User: The target is a DUF3077 domain-containing protein.

Target sequence: MRPRLMTTEKEFSAVGPATEKLKIFKVAEGIDAEHALNKASDLLEIIVDSIEDAAMGTVKFDGHSAWLALHAAESAKAIVDALWNSLELADRGGEL

Starting binder: MSREERIQAMKEELLELKALEDRKFKELKENAEDGGFDLEDLREFLEVAQTVLDMMMEILEAMA

Predicted structure:
Amino acid sequence: MRPRLMTTEKEFSAVGPATEKLKIFKVAEGIDAEHALNKASDLLEIIVDSIEDAAMGTVKFDGHSAWLALHAAESAKAIVDALWNSLELADRGGEL
Amino acid sequence: MSREERIQAMKEELLELKALEDRKFKELKENAEDGGFDLEDLREFLEVAQTVLDMMMEILEAMA
């Protein structure tokens, strides 16, 4: 009996015709907020590390790396969105 | 400041930061789709996204 913030289901990564609004990935609902935020933080850290590696070496941040970084960024944002929806719903829960 | 007032203040700030994060991600994605991926856009998104994460963690700690 502990009201804990948990993820809502959040679909992301569009596929197919834009008019169908299909998404291929989703954040699972019901993940504890602390676990979800830790995962989102890990994803952001990976992107930062990749940028730093490129800055320190002769290897360019090329098209493959850019798309992988974009996917990681989108995934982290989807986790945040899944928790934001849960936080916003708690505020608008009515009977409070 | 009371616990409830602190949580409310953090939620109000988070609202603005989340709107900024949404805008930065939208710009990043649109530029990438147009073939104009820019590391500075990515860096700007990361800064805002990390700030949003930090604020959400603080809210969780305050609610605990």

Model: All structures and binding effects here are a prediction model's presumably reasonable guesses, not measurements.

User: The first variant has F25R and Q50M. Binder F25 rests against target L70, A73, E74 and K77, while Q50 grazes target S41 and L44. Is this a gain-of-affinity pair?

Model: No, predicted affinity drops sharply, so the start remains the reference. R25 keeps only target K77, and M50 skims target L44 and V48. Replacing an aromatic ring with a positive charge beside a lysine probably hurts, though neither mutation is tested alone.

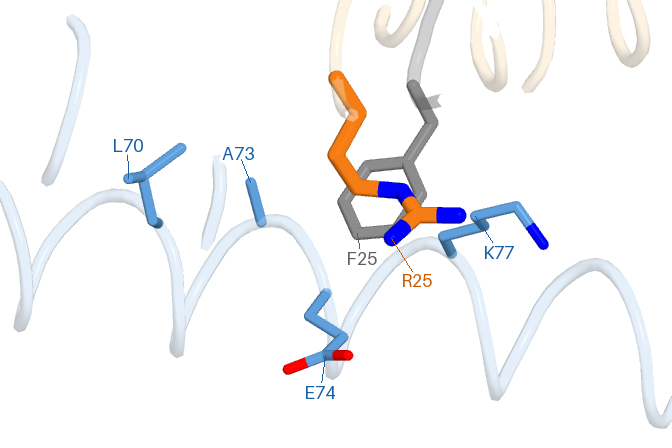
F25R beside target L70, A73, E74 and K77, with the old side chain gray, the new one orange and target residues blue. Each close-up shows one of several predicted models, with close polar atoms joined by dashes; the description keeps to bonds found in a majority of the models.

User: Binder F45 touches target A73, and M56 meets target L37, V80 and L83. What is the expected outcome of F45V with M56I?

Model: Probably greatly diminished binding. The complex cannot be modelled reliably, so there are no contacts to explain the loss. Both replacements are shorter and may fail to reach this hydrophobic surface.

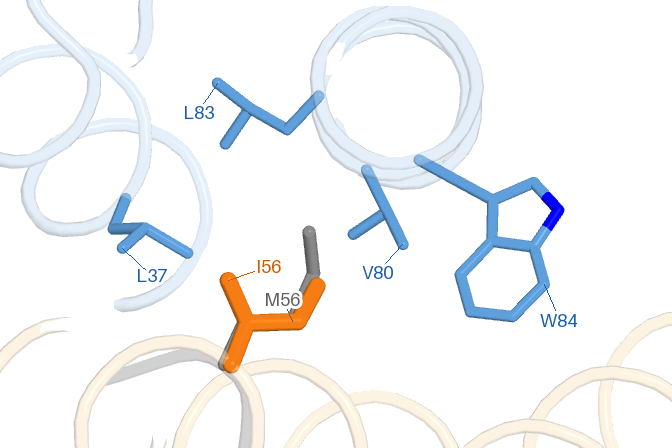
M56I with target L37, V80, L83 and W84.

User: Binder L15 lies against target W84, and the terminal A64 has no stable contact. Is the L15R, A64Q variant worse at binding than the reference?

Model: No, it is predicted to be better and becomes the reference. R15 keeps target W84 and Q64 reaches target R2, while binder L60 loses target L37. The added terminal contact may help, as may an arginine near acidic target residues.

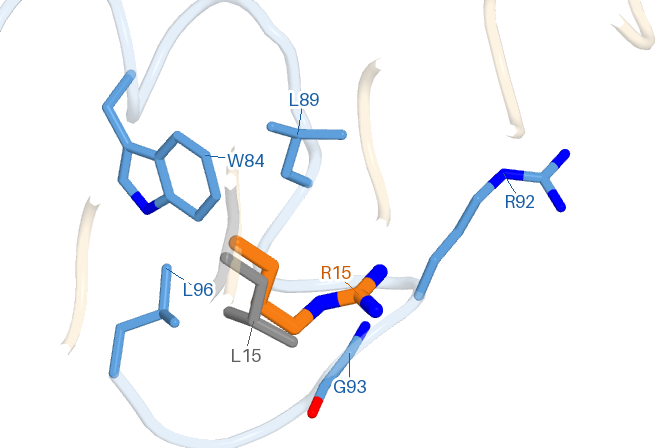
L15R with target W84, L89, R92, G93 and L96.

User: Binder L28 touches target L70, and L53 sits among target A40, S41, L44 and V80. If we make L28F and L53I, do we lose affinity?

Model: No, we are predicted to gain it, and both mutations join the reference. F28 stays on target L70, while I53 adds target L37. Binder Q50 now hydrogen-bonds to target S41, and binder E21 and M56 reach target K77 and W84, respectively. Isoleucine's branching may fit this hollow better, although F28 could contribute.

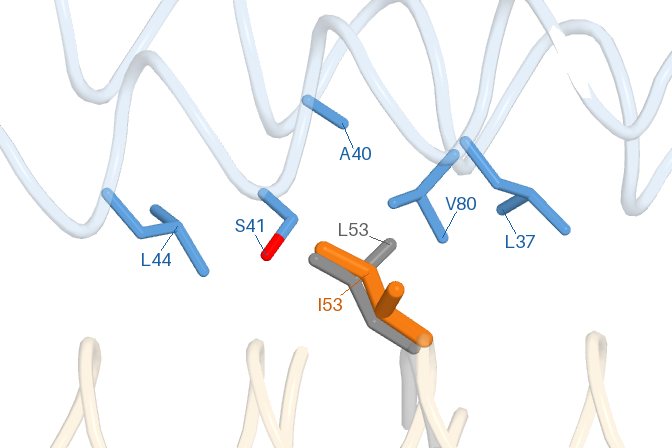
L53I with target L37, A40, S41, L44 and V80.

User: Binder F25 now covers target A73, E74 and K77, and F28 meets target L70. With F25Y and F28M, would the binder hold on more firmly?

Model: No, about as firmly in the prediction, so the reference stands. Y25 keeps target E74 and K77 but not A73, and M28 still meets target L70. Retaining a ring at 25 and a hydrophobic group at 28 seems sufficient.

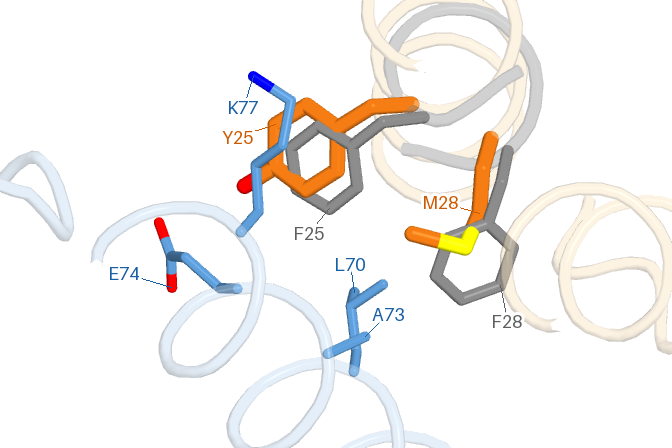
F25Y and F28M with target L70, A73, E74 and K77.

User: Binder R43 brushes target I51, while I53 contacts target L37, A40, S41, L44 and V80. Are R43P and I53V a gain-of-affinity combination?

Model: No, they reduce predicted affinity. P43 makes no lasting contact, and V53 retains only target L37. Valine probably underfills the hollow, and proline may distort the binder's second helix; either could explain the loss.

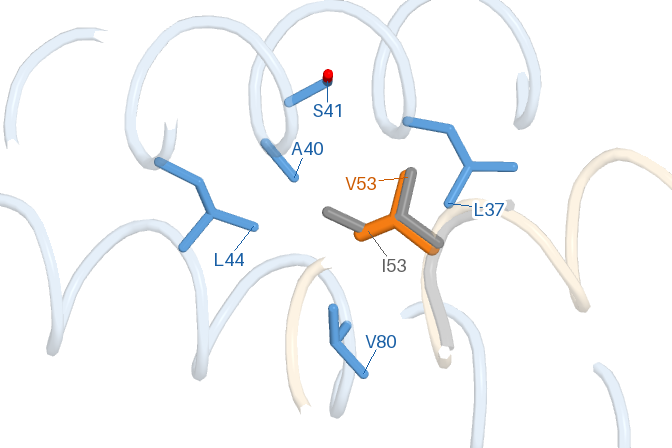
I53V with target L37, A40, S41, L44 and V80.

User: Binder K11 forms a salt bridge with target D91, and M57 touches target E34 and L37. What should we expect from K11M with M57F?

Model: Probably improved binding, making this the reference. M11 nestles among target W84, L87, D91 and L96, F57 adds target N38, and binder I7 and M63 reach target L96. Covering that largely hydrophobic patch plausibly outweighs the lost salt bridge, though the two mutations are not separated.

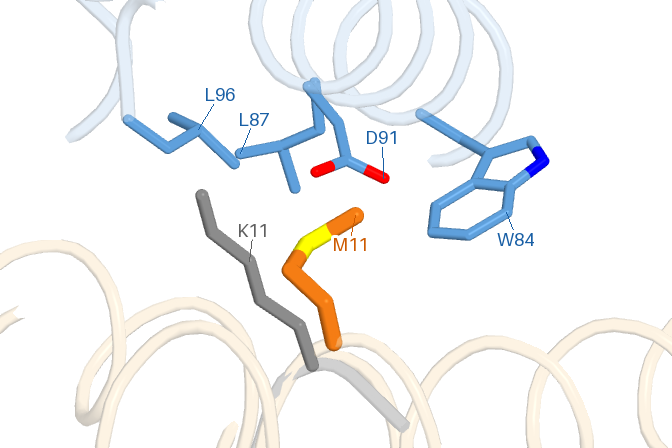
K11M with target W84, L87, D91 and L96.

User: Binder M11 contacts target W84, L87, D91 and L96, and L14 shares that tryptophan. Does the M11V, L14I variant bind worse than the reference?

Model: No, it is modelled as equivalent and is not adopted. V11 keeps target W84 and D91, and I14 stays on the tryptophan. Methionine's full reach appears unnecessary.

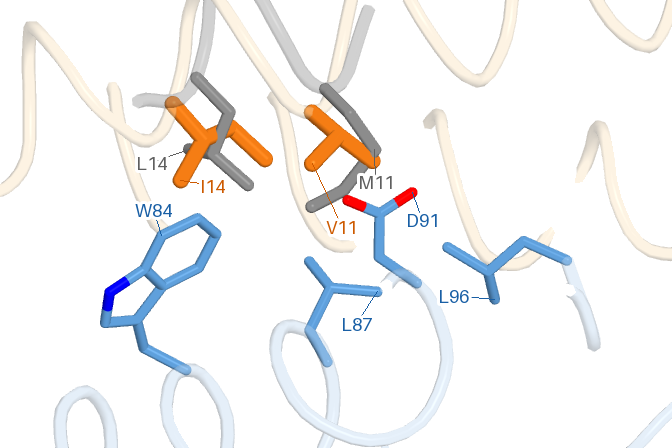
M11V and L14I with target W84, L87, D91 and L96.

User: Binder R15 lies on target W84 and now pairs with D91, while F57 meets target E34, L37 and N38. Do the reversions R15L and F57M cost affinity?

Model: No, predicted affinity is kept, and the reference stays. The salt bridge and the contact with target N38 disappear, while the other partners remain. Neither lost interaction seems essential.

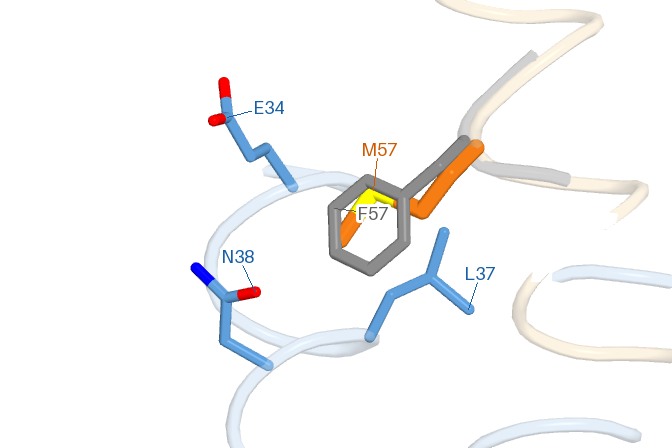
F57M with target E34, L37 and N38.

User: Binder K29 touches target L70 and bridges to E74, and L42 meets target I47 and I51. Would K29L with L42M tighten the grip?

Model: No, the computed grip is about the same. L29 only grazes the lysine's former partners, while M42 trades target I51 for A69 and A73. The salt bridge may matter little, or the new packing may offset its loss.

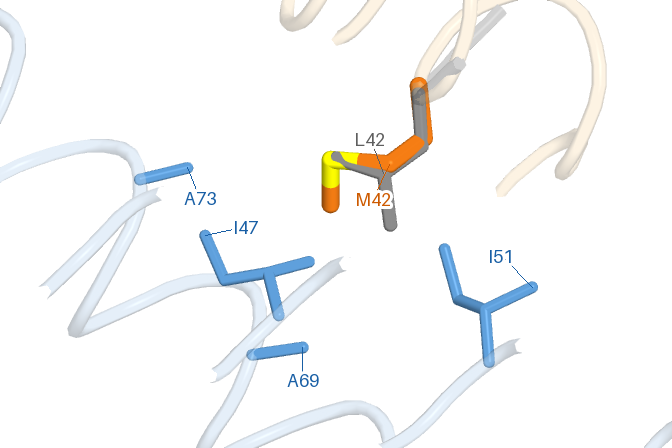
L42M with target I47, I51, A69 and A73.

User: Binder Q8 skims target D91, and R15 engages target W84 and D91. Do Q8K and R15K raise affinity?

Model: No, predicted affinity is unchanged. K8 finds no steady partner, and K15 keeps target W84 without the salt bridge, again suggesting that this charge pair is dispensable.

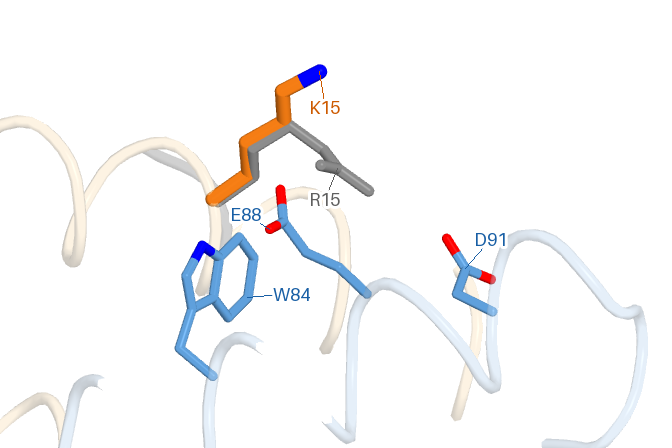
R15K with target W84, E88 and D91.

User: Binder E21 touches target K77 near the like-charged D81, and F28 rests on target L70. What is the expected outcome of E21I with F28I?

Model: Probably unchanged binding. I21 keeps target K77 without the charge repulsion, while I28 hardly reaches target L70. These effects may be small or may cancel.

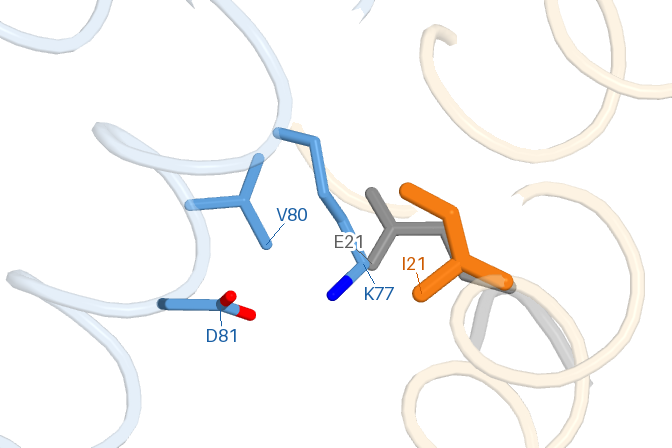
E21I with target K77, V80 and D81.

User: Binder R3 lies against the similarly positive target R2, and A49 touches target L44. Is the R3E, A49L variant a weaker binder than the reference?

Model: No, it is predicted to be equivalent. E3 scarcely meets target R2, while L49 spreads across target L44, A76, K77 and V80. Binder K18, F25 and K29 lose contacts, so the extra bulk may merely redistribute packing.

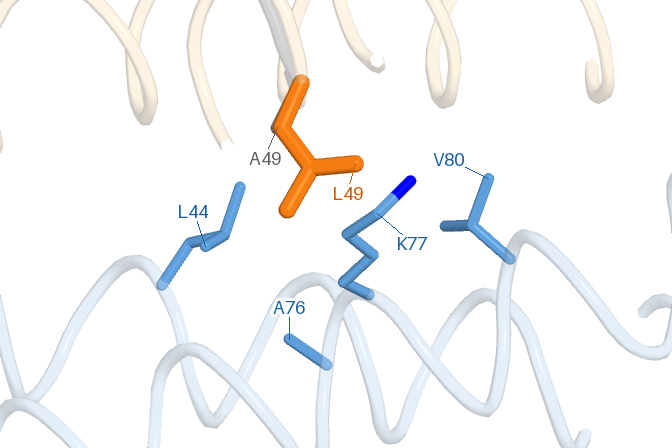
A49L with target L44, A76, K77 and V80.

User: Binder K29 meets target L70 and E74, and F37, in the loop, touches target F61 and A66. If we make K29R and F37L, do we lose affinity?

Model: No, we are expected to keep it. R29 preserves the salt bridge to target E74, and binder L37 keeps both of the phenylalanine's partners, presumably because charge and hydrophobic character are conserved.

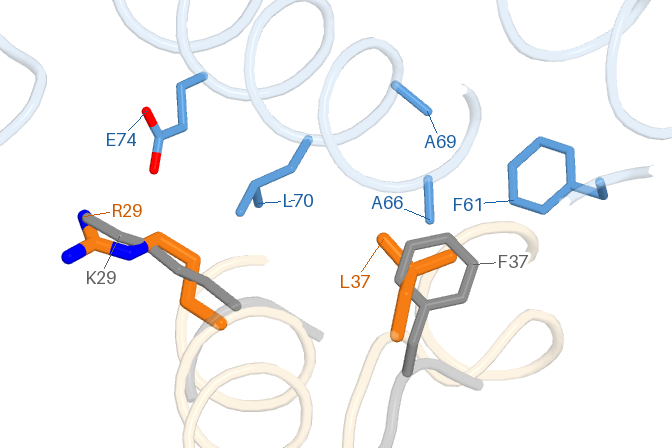
F37L and K29R with target F61, A66, A69, L70 and E74.

User: Binder A32 brushes target L70, and L46 sits against target L44 and I47. Would A32I with L46W hold the target more firmly?

Model: No, about as firmly in the model. I32 reaches target A66, W67 and L70, while W46 adds target V48 and a hydrogen bond to the target's L44 backbone. Losses elsewhere, including binder K29's salt bridge, may offset these gains.

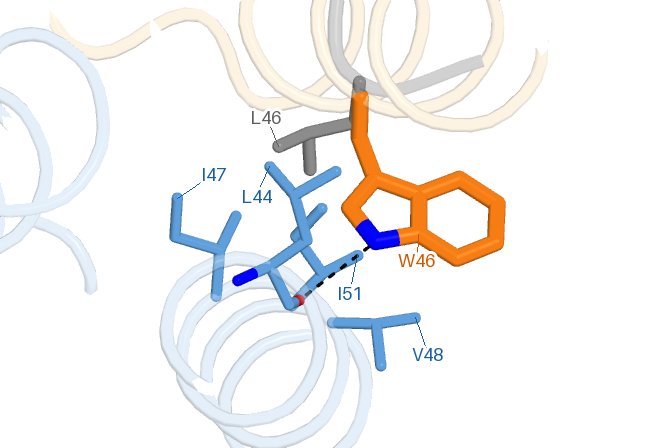
L46W with target L44, I47, V48 and I51.

User: Binder E21 sits by target K77 and D81, and F57 contacts target E34, L37 and N38. Is E21Q with F57M a gain-of-affinity change?

Model: No, computed affinity is unchanged. Q21 keeps target K77 and sheds the negative charge, while M57 loses target N38. A flexible hydrophobic chain again seems adequate at 57.

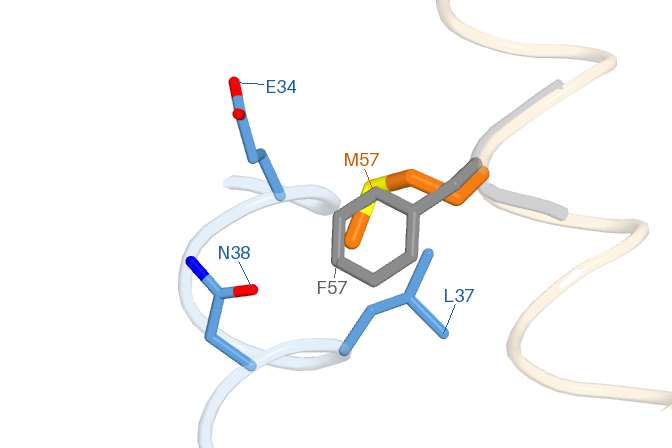
F57M beside target E34, L37 and N38.

User: Binder M11 touches target W84, L87, D91 and L96, while K26 has no stable partner. What should M11L with K26Q do?

Model: Probably leave binding unchanged. L11 keeps target D91 and L96, and Q26 remains uninvolved. Like valine earlier, leucine suggests that being nonpolar matters more here than exact shape.

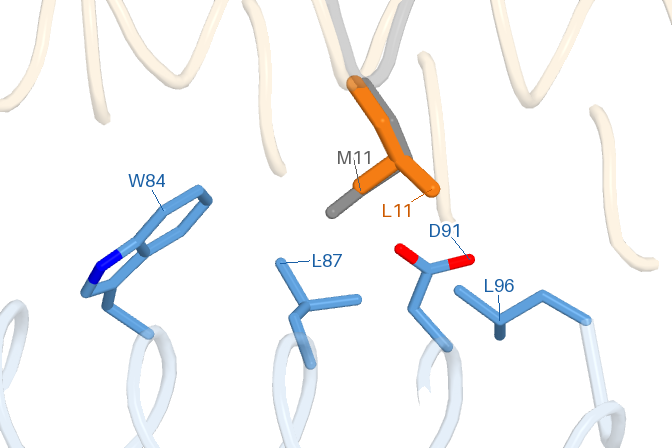
M11L with target W84, L87, D91 and L96.

User: Which design is best overall?

Model: The reference carrying K11M, L15R, L28F, L53I, M57F and A64Q, which has a confidently modelled interface and is predicted to bind far better than the start.

Its sequence: MSREERIQAMMEELRELKALEDRKFKEFKENAEDGGFDLEDLREFLEVAQTVIDMMFEILEAMQ

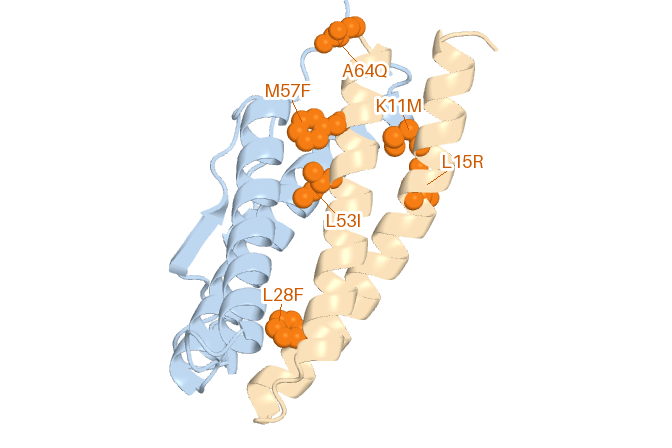
The final complex, with the target pale blue, the binder pale orange and side chains that differ from the start as orange spheres.

User: What does this target want from a binder?

Model: The predictions favor two helices with well-fitted hydrophobic side chains, although paired mutations leave individual roles inferred. On the second helix, they favor isoleucine at 53 between target L37, L44 and V80, supported by binder F45 and M56, with phenylalanine or methionine at 57. On the first, they favor an aromatic ring at 25 against target E74 and K77, and a nonpolar residue at 11 near target W84 and L96.

Binder positions 15, 21, 28 and 29 tolerate several side chains, and extra bulk at 32, 46 or 49 brings no predicted gain. The changes to avoid are those seen in variants predicted to bind worse, chiefly a positive charge at 25, shorter side chains at 45 and 56, valine at 53 and proline within the second helix.